# A helical minibinder against a VapC toxin

A tyrosine on a loop stood out in a binding site built almost entirely from helices. The surface around it mixed aromatic and aliphatic side chains with charged and polar ones. It belonged to a VapC family toxin of a type II toxin-antitoxin system, the target of a 65-residue minibinder with three helices.

Target sequence: MKRYVLDSYALIAYAKNEKGAEEVAGLLSKALHNEAELFLCVINWGEIYYITLRTQGKDKAELFRATLARYPITIVEANKELTLQAAQFKAFHKMSFADAFAAALAKNRKSVLVTGDKEFKSLESEIKINWL

Starting binder: MNVEKELFIFRLELLSAIIEDLGDEESKKILKAADEILKKYKEAKEKGEDLDPIYKEARELLAQV

Computed backbone of the complex, before any changes:
């Protein structure tokens, strides 16, 4: 069974029907049929949550929380080992720390990172990327 | 309950939660339409009514986004 990490970009593209949305929808369908495993780092989850809370208010942020809990996506906690990997990526690559966690999860879980965020381009030698 | 059709509802919920109101008429119209469909879904589900018309509304709105 193939393993994929979604980042914030992938979820937002899916929700807004932007470029790559159909590919993400296909992965979600595969996960519902136990044909793929999908992961989201809790840091990237928290990024979407706090932005939603700040811009749309508590009711919308809680809607996001309740909705995502029903998706076939495993929210992966950030432990010290993952954080160390993320810190190493952040130290040598121009990206946000949140993006570094998505990359770290992909490496740690031997998963394909699903994103359209070009900041990940410098990591192609270290992790597999499915470009949206 | 068809799990594939529920993904249209989940996608509208996600869209409604995260879409930023940019102040333009298109964004406001989409958000209002999404919220209306979600309200219909909640009411129909509570009443045990047929959800197929609501799934179709959701799919059609998502195609426009």
């Amino acid at each position: 069974m193939k393993r994929y990490v979604l980042d914030s970009y992938a979820l937002i593209a899916y929700a807004k029907n932007e470029k790559g949305a159909e590919e993400v929808a296909g992965l979600l369908s595969k996960a519902l049929h136990n044909e793929a495993e999908l992961f989201l780092c809790v840091i990237n989850w928290g990024e979407i949550y706090y932005i939603t809370l700040r811009t749309q208010g508590k009711d919308k942020a809680e809607l996001f929380r309740a909705t995502l809990a029903r998706y076939p996506i495993t929210i992966v906690e950030a432990n010290k080992e993952l954080t160390l990997q993320a810190a190493q990526f952040k130290a040598f690559h121009k990206m946000s720390f949140a993006d570094a966690f998505a990359a770290a999860l992909a490496k740690n879980r031997k998963s394909v990172l699903v994103t359209g965020d070009k900041e990940f381009k410098s990591l192609e030698s270290e992790i597999k990327i499915n470009w949206l | 309950m068809n799990v594939e059709k529920e993904l249209f509802i989940f996608r509208l919920e996600l869209l409604s939660a995260i879409i930023e109101d940019l102040g333009d008429e298109e964004s406001k119209k989409i958000l209002k339409a999404a919220d209306e469909i979600l309200k219909k879904y909640k009411e129909a589900k509570e009443k045990g009514e047929d959800l197929d018309p609501i799934y179709k509304e959701a799919r059609e709105l998502l195609a426009q986004v």

The structures and outcomes described here were all computed, and none was measured in the laboratory. At the start, the binder's first helix lay across the target's L32, Y71, Y14 and F64. Each step made one or two changes to the best design so far.

## Step 1: R11L

R11L, in the binder's first helix, was predicted to impair binding severely. The arginine had rested against the target's Y14 and N17, with hydrogen bonds to N17 and the Y14 backbone. With leucine, the binder could not be placed reliably, probably because a short hydrocarbon side chain cannot supply those bonds. R11 stayed.

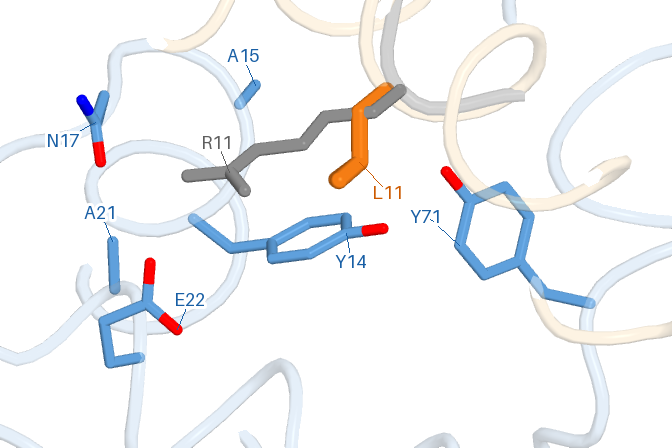
R11L with the variant laid onto the earlier pose, showing the old side chain in gray, the new one in orange and target residues including Y14, N17 and E22 in blue. Throughout, dashed lines are the polar contacts of just the one model drawn; the text follows the consensus of the predictions, so the two can differ.

## Step 2: F10W

With F10W, also in the first helix, predicted affinity increased. Tryptophan lay against the target's R70 and Y71 as phenylalanine had, although a backbone hydrogen bond to Y71 disappeared. Binder L7 now reached target Y71, and binder L14 traded target A15 for T67. The larger ring may have offered a better face to the arginine and tyrosine. W10 was carried forward.

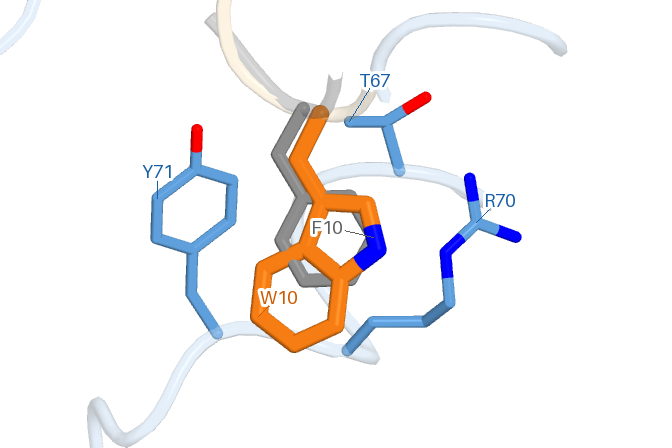
F10W beside the target's T67, R70 and Y71.

## Step 3: E13N

The E13N variant scored below the best design so far. From the first helix, glutamate had formed a salt bridge with the target's R70 and a hydrogen bond to T67. Asparagine still touched target L63 and T67 but made neither polar link, which suggests that the charge and reach of glutamate mattered. The change was dropped.

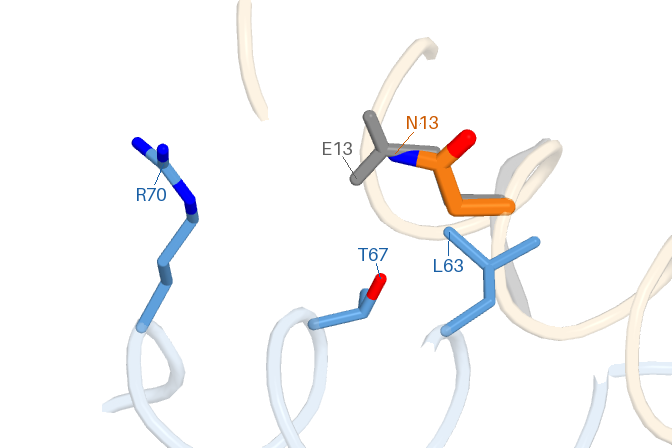
E13N with the target's L63, T67 and R70.

## Step 4: D35I

Computed binding went down with D35I, in the second helix. Aspartate had only grazed the target's K60, and isoleucine found no lasting partner. Binder S16 lost its hydrogen bond to that lysine and binder E13 left target L63, though binder W10 and R11 gained contacts. An acid near the lysine may have helped to settle this end of the interface, and D35 was retained.

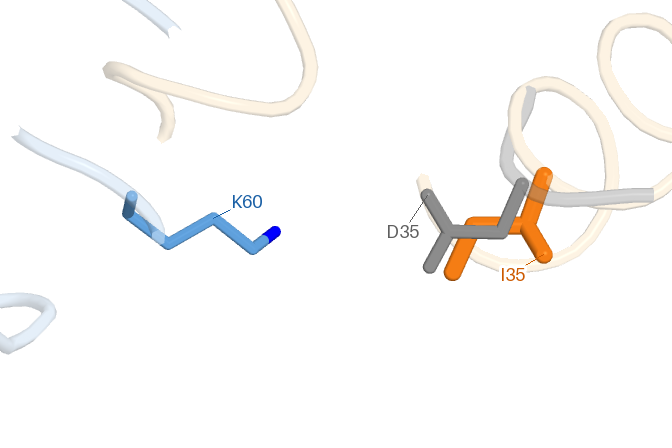
D35I near the target's K60.

## Step 5: E20D

E20D, in the loop after the first helix, left predicted affinity about where it was. Glutamate had leaned on the target's T55, whereas the shorter aspartate held no consistent contact. The touch on threonine was apparently worth little. The best design so far kept E20.

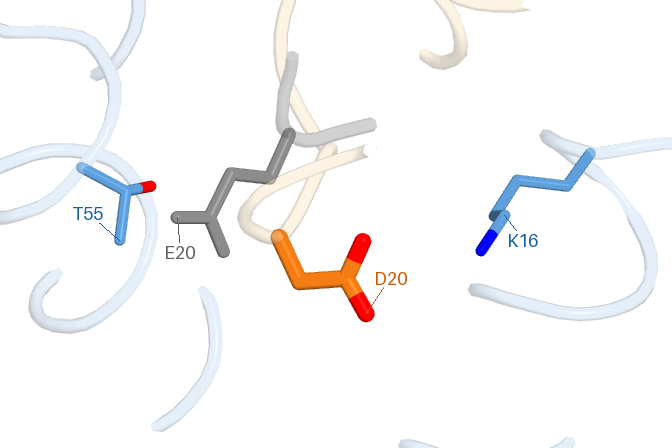
E20D near the target's K16 and T55, with the old binder laid onto the new pose.

## Step 6: I18L and E20D

Together, I18L and E20D were predicted to improve binding. At the end of the first helix, isoleucine had met the target's A15, while leucine met F64. In the loop, contact with target T55 gave way to a faint one with Q56. Since E20D alone had been neutral, the gain in this background plausibly came from leucine against the aromatic ring, or from the pairing. Both changes were kept.

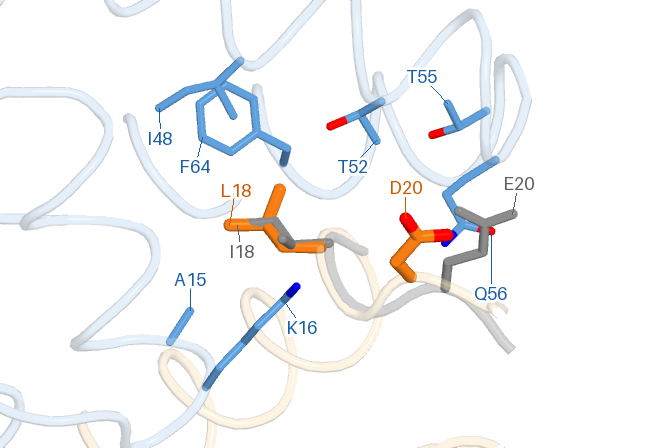
I18L and E20D among target residues including A15, T55, Q56 and F64.

## Step 7: L62I

L62I, in the third helix, scored above the best design so far. The backbone hydrogen bond to the target's N17 persisted, and isoleucine also nestled against that residue. Branching closer to the backbone may have put its side chain within reach of the target loop. I62 was adopted.

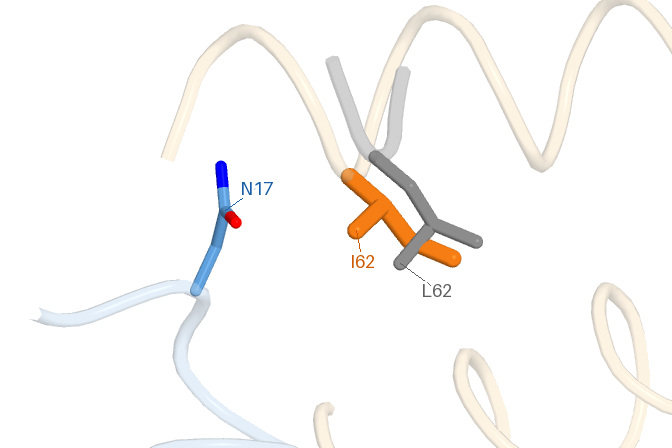
L62I beside the target's N17.

## Step 8: A17D

Predicted affinity decreased sharply with A17D. This first-helix alanine had sat against the target's L63 and F64. Aspartate stayed there and added hydrogen bonds involving target Q56, F64 and T67, while binder E13 lost target L63 and T67, and binder L7 lost target Y71. The likely cost was stripping water from a charge beside hydrophobic residues, which new hydrogen bonds need not repay. A17 remained.

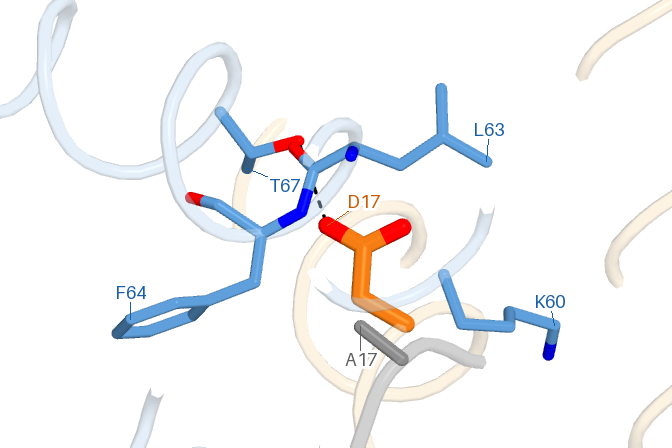
A17D with the target's K60, L63, F64 and T67.

## Step 9: V3A and G23E

When V3A and G23E were made together, computed binding went up. Near the start of the first helix, alanine touched the target's L32 just as valine had. Loop position 23 had no persistent partner before or after. The contacts did not explain the gain, and neither change could be credited alone. Both were carried forward.

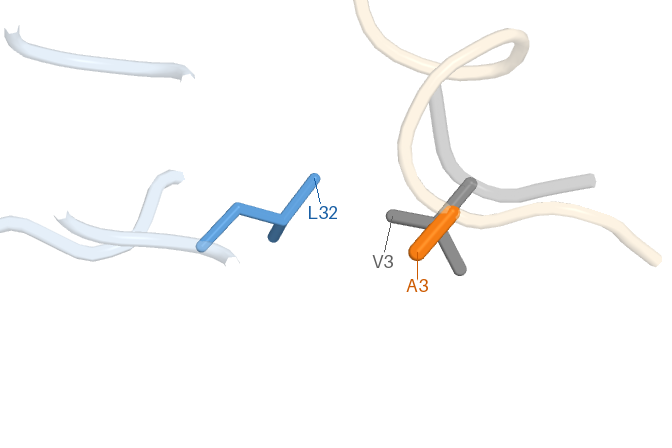
V3A beside the target's L32.

## Step 10: E6N

E6N was predicted to impair binding. Neither residue at this first-helix position engaged the target steadily, so the contacts offered no explanation. Asparagine is a poorer helix former than glutamate and may have unsettled the helix. E6 was kept.

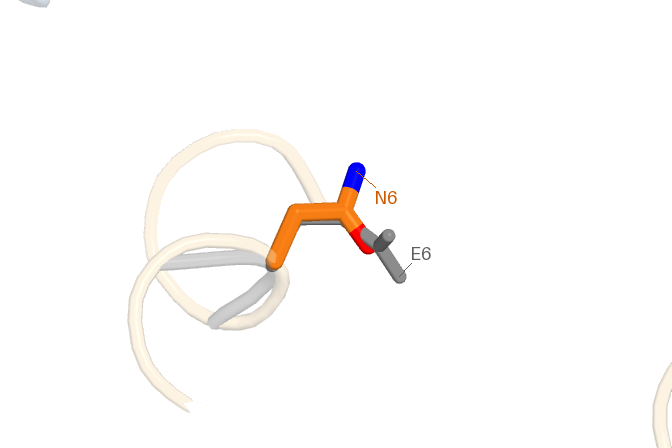
E6N, with no target residue near enough to be drawn.

## Step 11: E13R and L18S

The pair E13R and L18S scored far below the best design so far. Binder E13 had been bonded to the target's T67 and R70, and binder L18 had by now settled against target T52. The variant had no dependable binding pose. Arginine could have been repelled by R70, and serine removed hydrophobic bulk, but their effects could not be separated. Both were discarded.

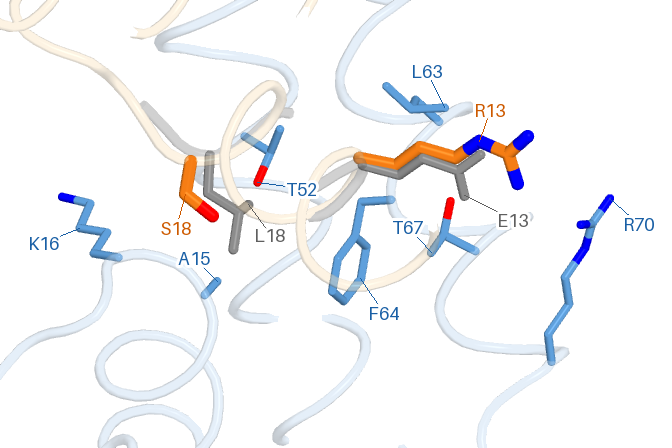
E13R and L18S with target residues including T52, F64, T67 and R70.

## Step 12: R11W

With R11W, computed binding went down steeply. Tryptophan lay against the target's Y14, A15 and N17 and bonded to the backbone of the first two. However, it gave up arginine's hydrogen bond to N17 and a salt bridge to target E22, while binder L15 and V65 lost target K16. Extra packing seemed a poor substitute for the charged, polar network, and R11 stayed.

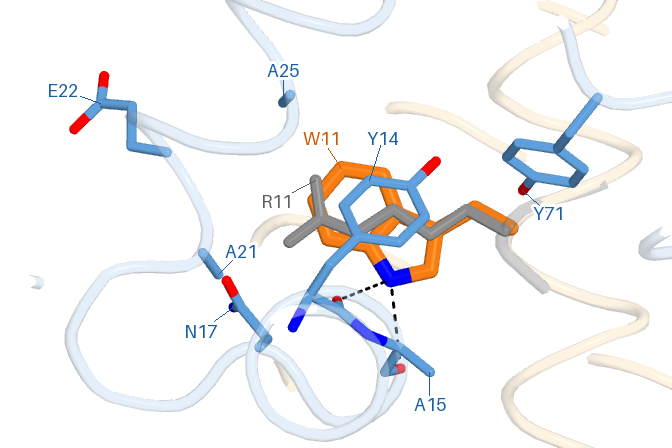
R11W among target residues including Y14, A15, N17 and E22.

## Step 13: L18I

Restoring isoleucine through L18I made no appreciable difference to predicted binding. The side chain moved from the target's T52 to I12 and A15, and binder L22 picked up target Q56. This region appeared to accept either isomer, so any advantage of leucine in step 6 may have depended on context. L18 was retained.

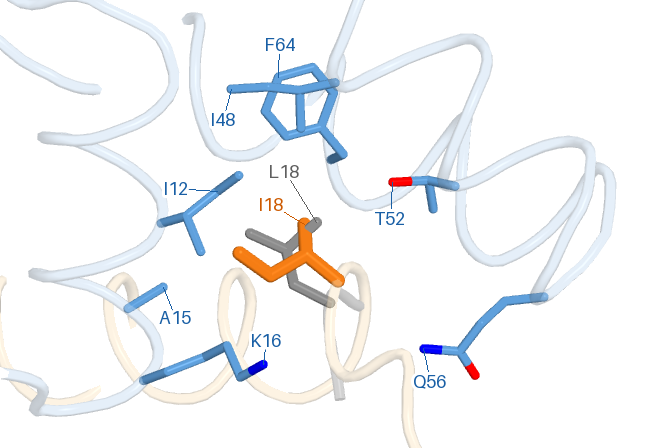
L18I with target residues including I12, A15, T52 and Q56.

## Step 14: R11Q and E13K

Combining R11Q with E13K greatly decreased predicted affinity. The original side chains had formed salt bridges with the target's E22 and R70, respectively, and the variant yielded no trustworthy pose. Glutamine removed the charge facing E22, while lysine reversed the one facing R70. Either or both could have been responsible, and neither was kept.

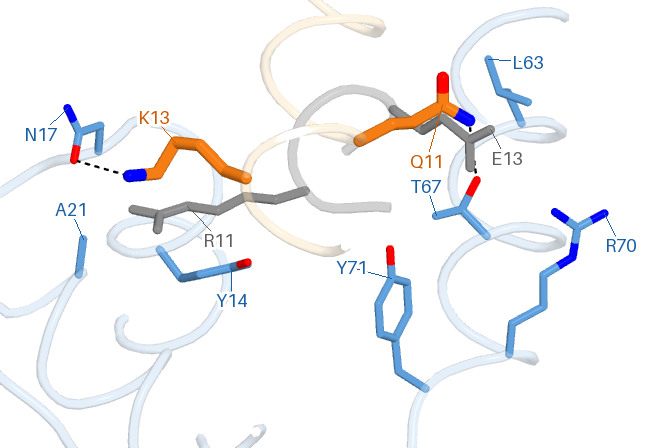
R11Q and E13K with target residues including Y14, N17, T67 and R70.

## Step 15: A17T and D20N

A17T with D20N scored about level with the best design so far. Threonine kept alanine's contacts with the target's L63 and F64, added K60, and made backbone hydrogen bonds to T52 and Q56. Binder D20 had by then formed a salt bridge with target K16, whereas asparagine merely brushed target I51 and T55. Gains and losses may have cancelled, or both may have been small. The pair was not adopted.

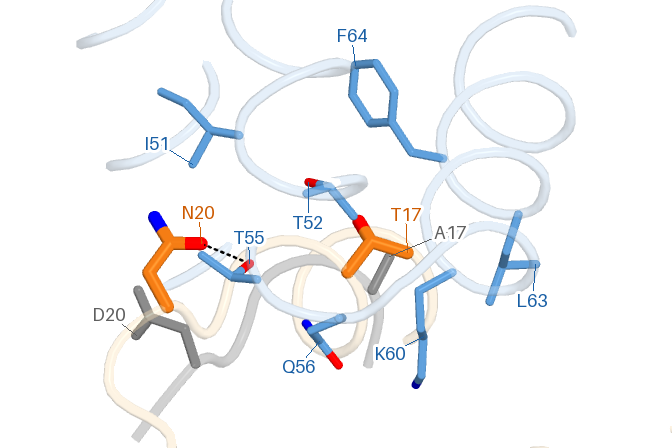
A17T and D20N among target residues including T52, T55, Q56, L63 and F64.

## Step 16: F8I and Y41S

Predicted affinity increased with F8I in the first helix and Y41S in the second. Neither position held a regular contact with the target before or after. Elsewhere, binder L15 gained target A15, binder L18 gained target I48, and binder A17 lost target L63. The backbone hydrogen bond of binder S16 moved from target K60 to Q56. The pair may have acted indirectly by adjusting how the first helix sat, and both changes were kept.

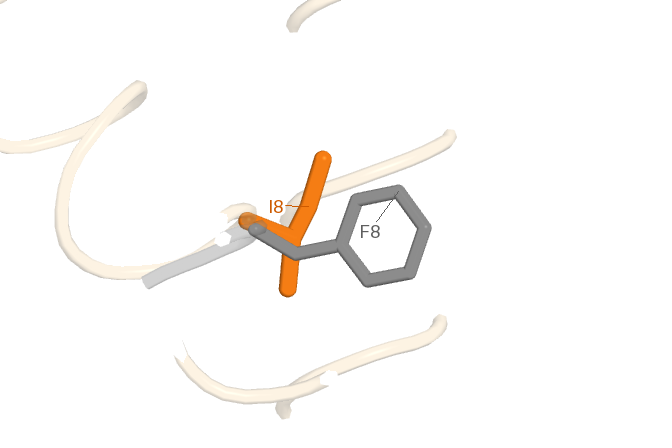
F8I, with no target residue close enough to appear.

## Step 17: R11W

Made again in the updated binder, R11W was predicted to impair binding severely. Arginine had still been linked to the target's Y14, N17 and E22, and this time tryptophan gave no credible pose. The result reinforced the inference that a bulky neutral ring could not replace this charged hydrogen-bond donor. The change was rejected.

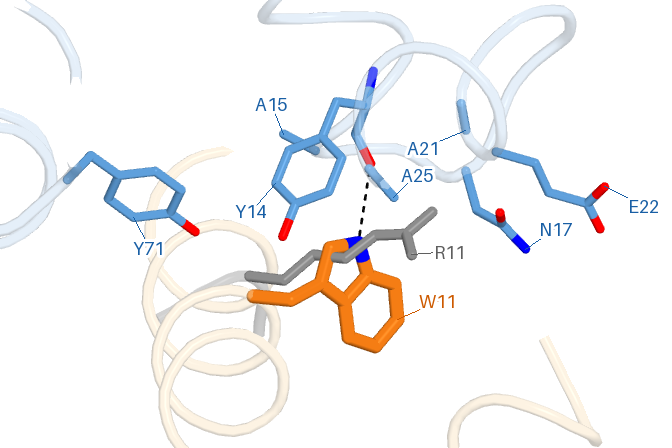
R11W near target residues including Y14, N17, E22 and Y71.

## Step 18: R11L and D35F

Computed binding fell a long way with R11L and D35F. The pair removed the binder's salt-bridge partners for the target's E22 and K60, and the complex could no longer be modelled with confidence. R11L alone had done as much in step 1, so it may have sufficed here, leaving the share of D35F unknown. Neither was carried forward.

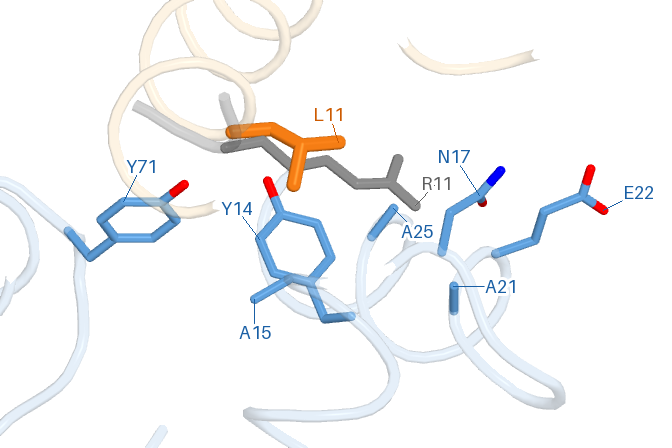
R11L near target residues including Y14, N17 and E22.

## Step 19: L18I

A repeat of L18I left computed binding essentially unchanged. Leucine had rested on the target's I48 and F64, while isoleucine turned toward I12, A15 and K16. The two arrangements seemed to offer comparable packing, and L18 stayed.

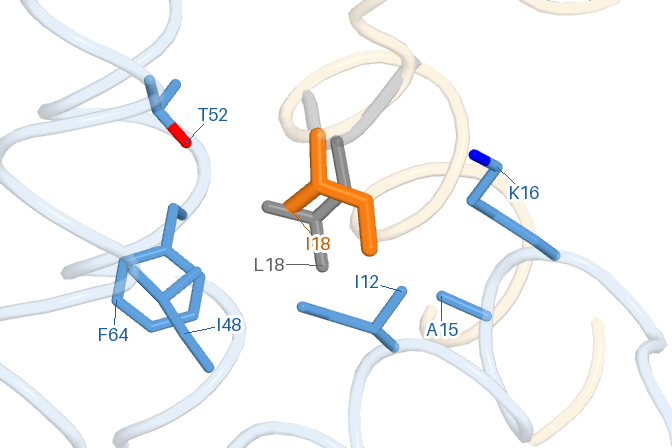
L18I among target residues including I12, A15, K16, I48 and F64.

## The final design

The best design overall came from step 16 and scored far above the starting binder, with a confidently predicted interface. It carried V3A, F8I, F10W, I18L, E20D, G23E, Y41S and L62I.

Final binder: MNAEKELIIWRLELLSALIDDLEDEESKKILKAADEILKKSKEAKEKGEDLDPIYKEARELIAQV

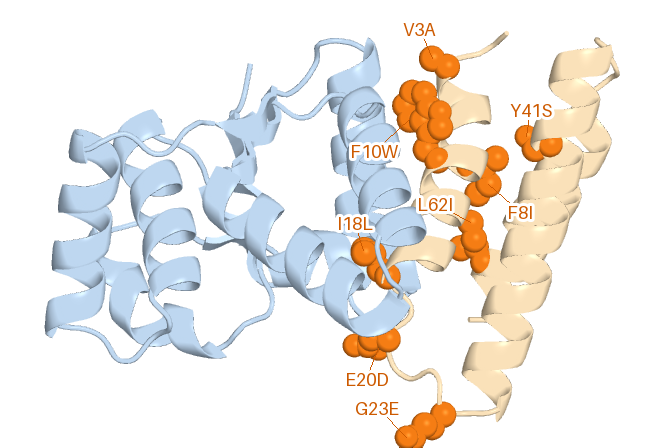
The whole final complex, with the target in pale blue, the binder in pale orange and the side chains that differ from the start as orange spheres.

## What this target wants from a binder

The predictions favored a first helix anchored by complementary charges. Binder position 11 called for arginine, which engaged the target's Y14 backbone, N17 and E22. Position 13 called for glutamate, facing the target's T67 and R70. From the second helix, aspartate at 35 suited the target's K60.

Around these links, the predictions favored hydrophobic packing. Tryptophan at binder position 10 suited the target's R70 and Y71, and isoleucine at 62 suited its N17. Position 17 took a small uncharged residue beside target F64, while position 18 accepted leucine or isoleucine. Binder L7, L14 and L15 also lay against the target, and binder S16 bonded to its Q56 and K60, but none of these was varied. Positions outside the interface mattered too, with the predictions preferring glutamate at 6 and the pairing of I8 with S41.

The changes to avoid were replacing R11, removing or reversing the charge at 13, placing an acid at 17, and making 35 hydrophobic. Added contacts did not ensure better predicted binding when a side chain's chemistry was at odds with its surroundings.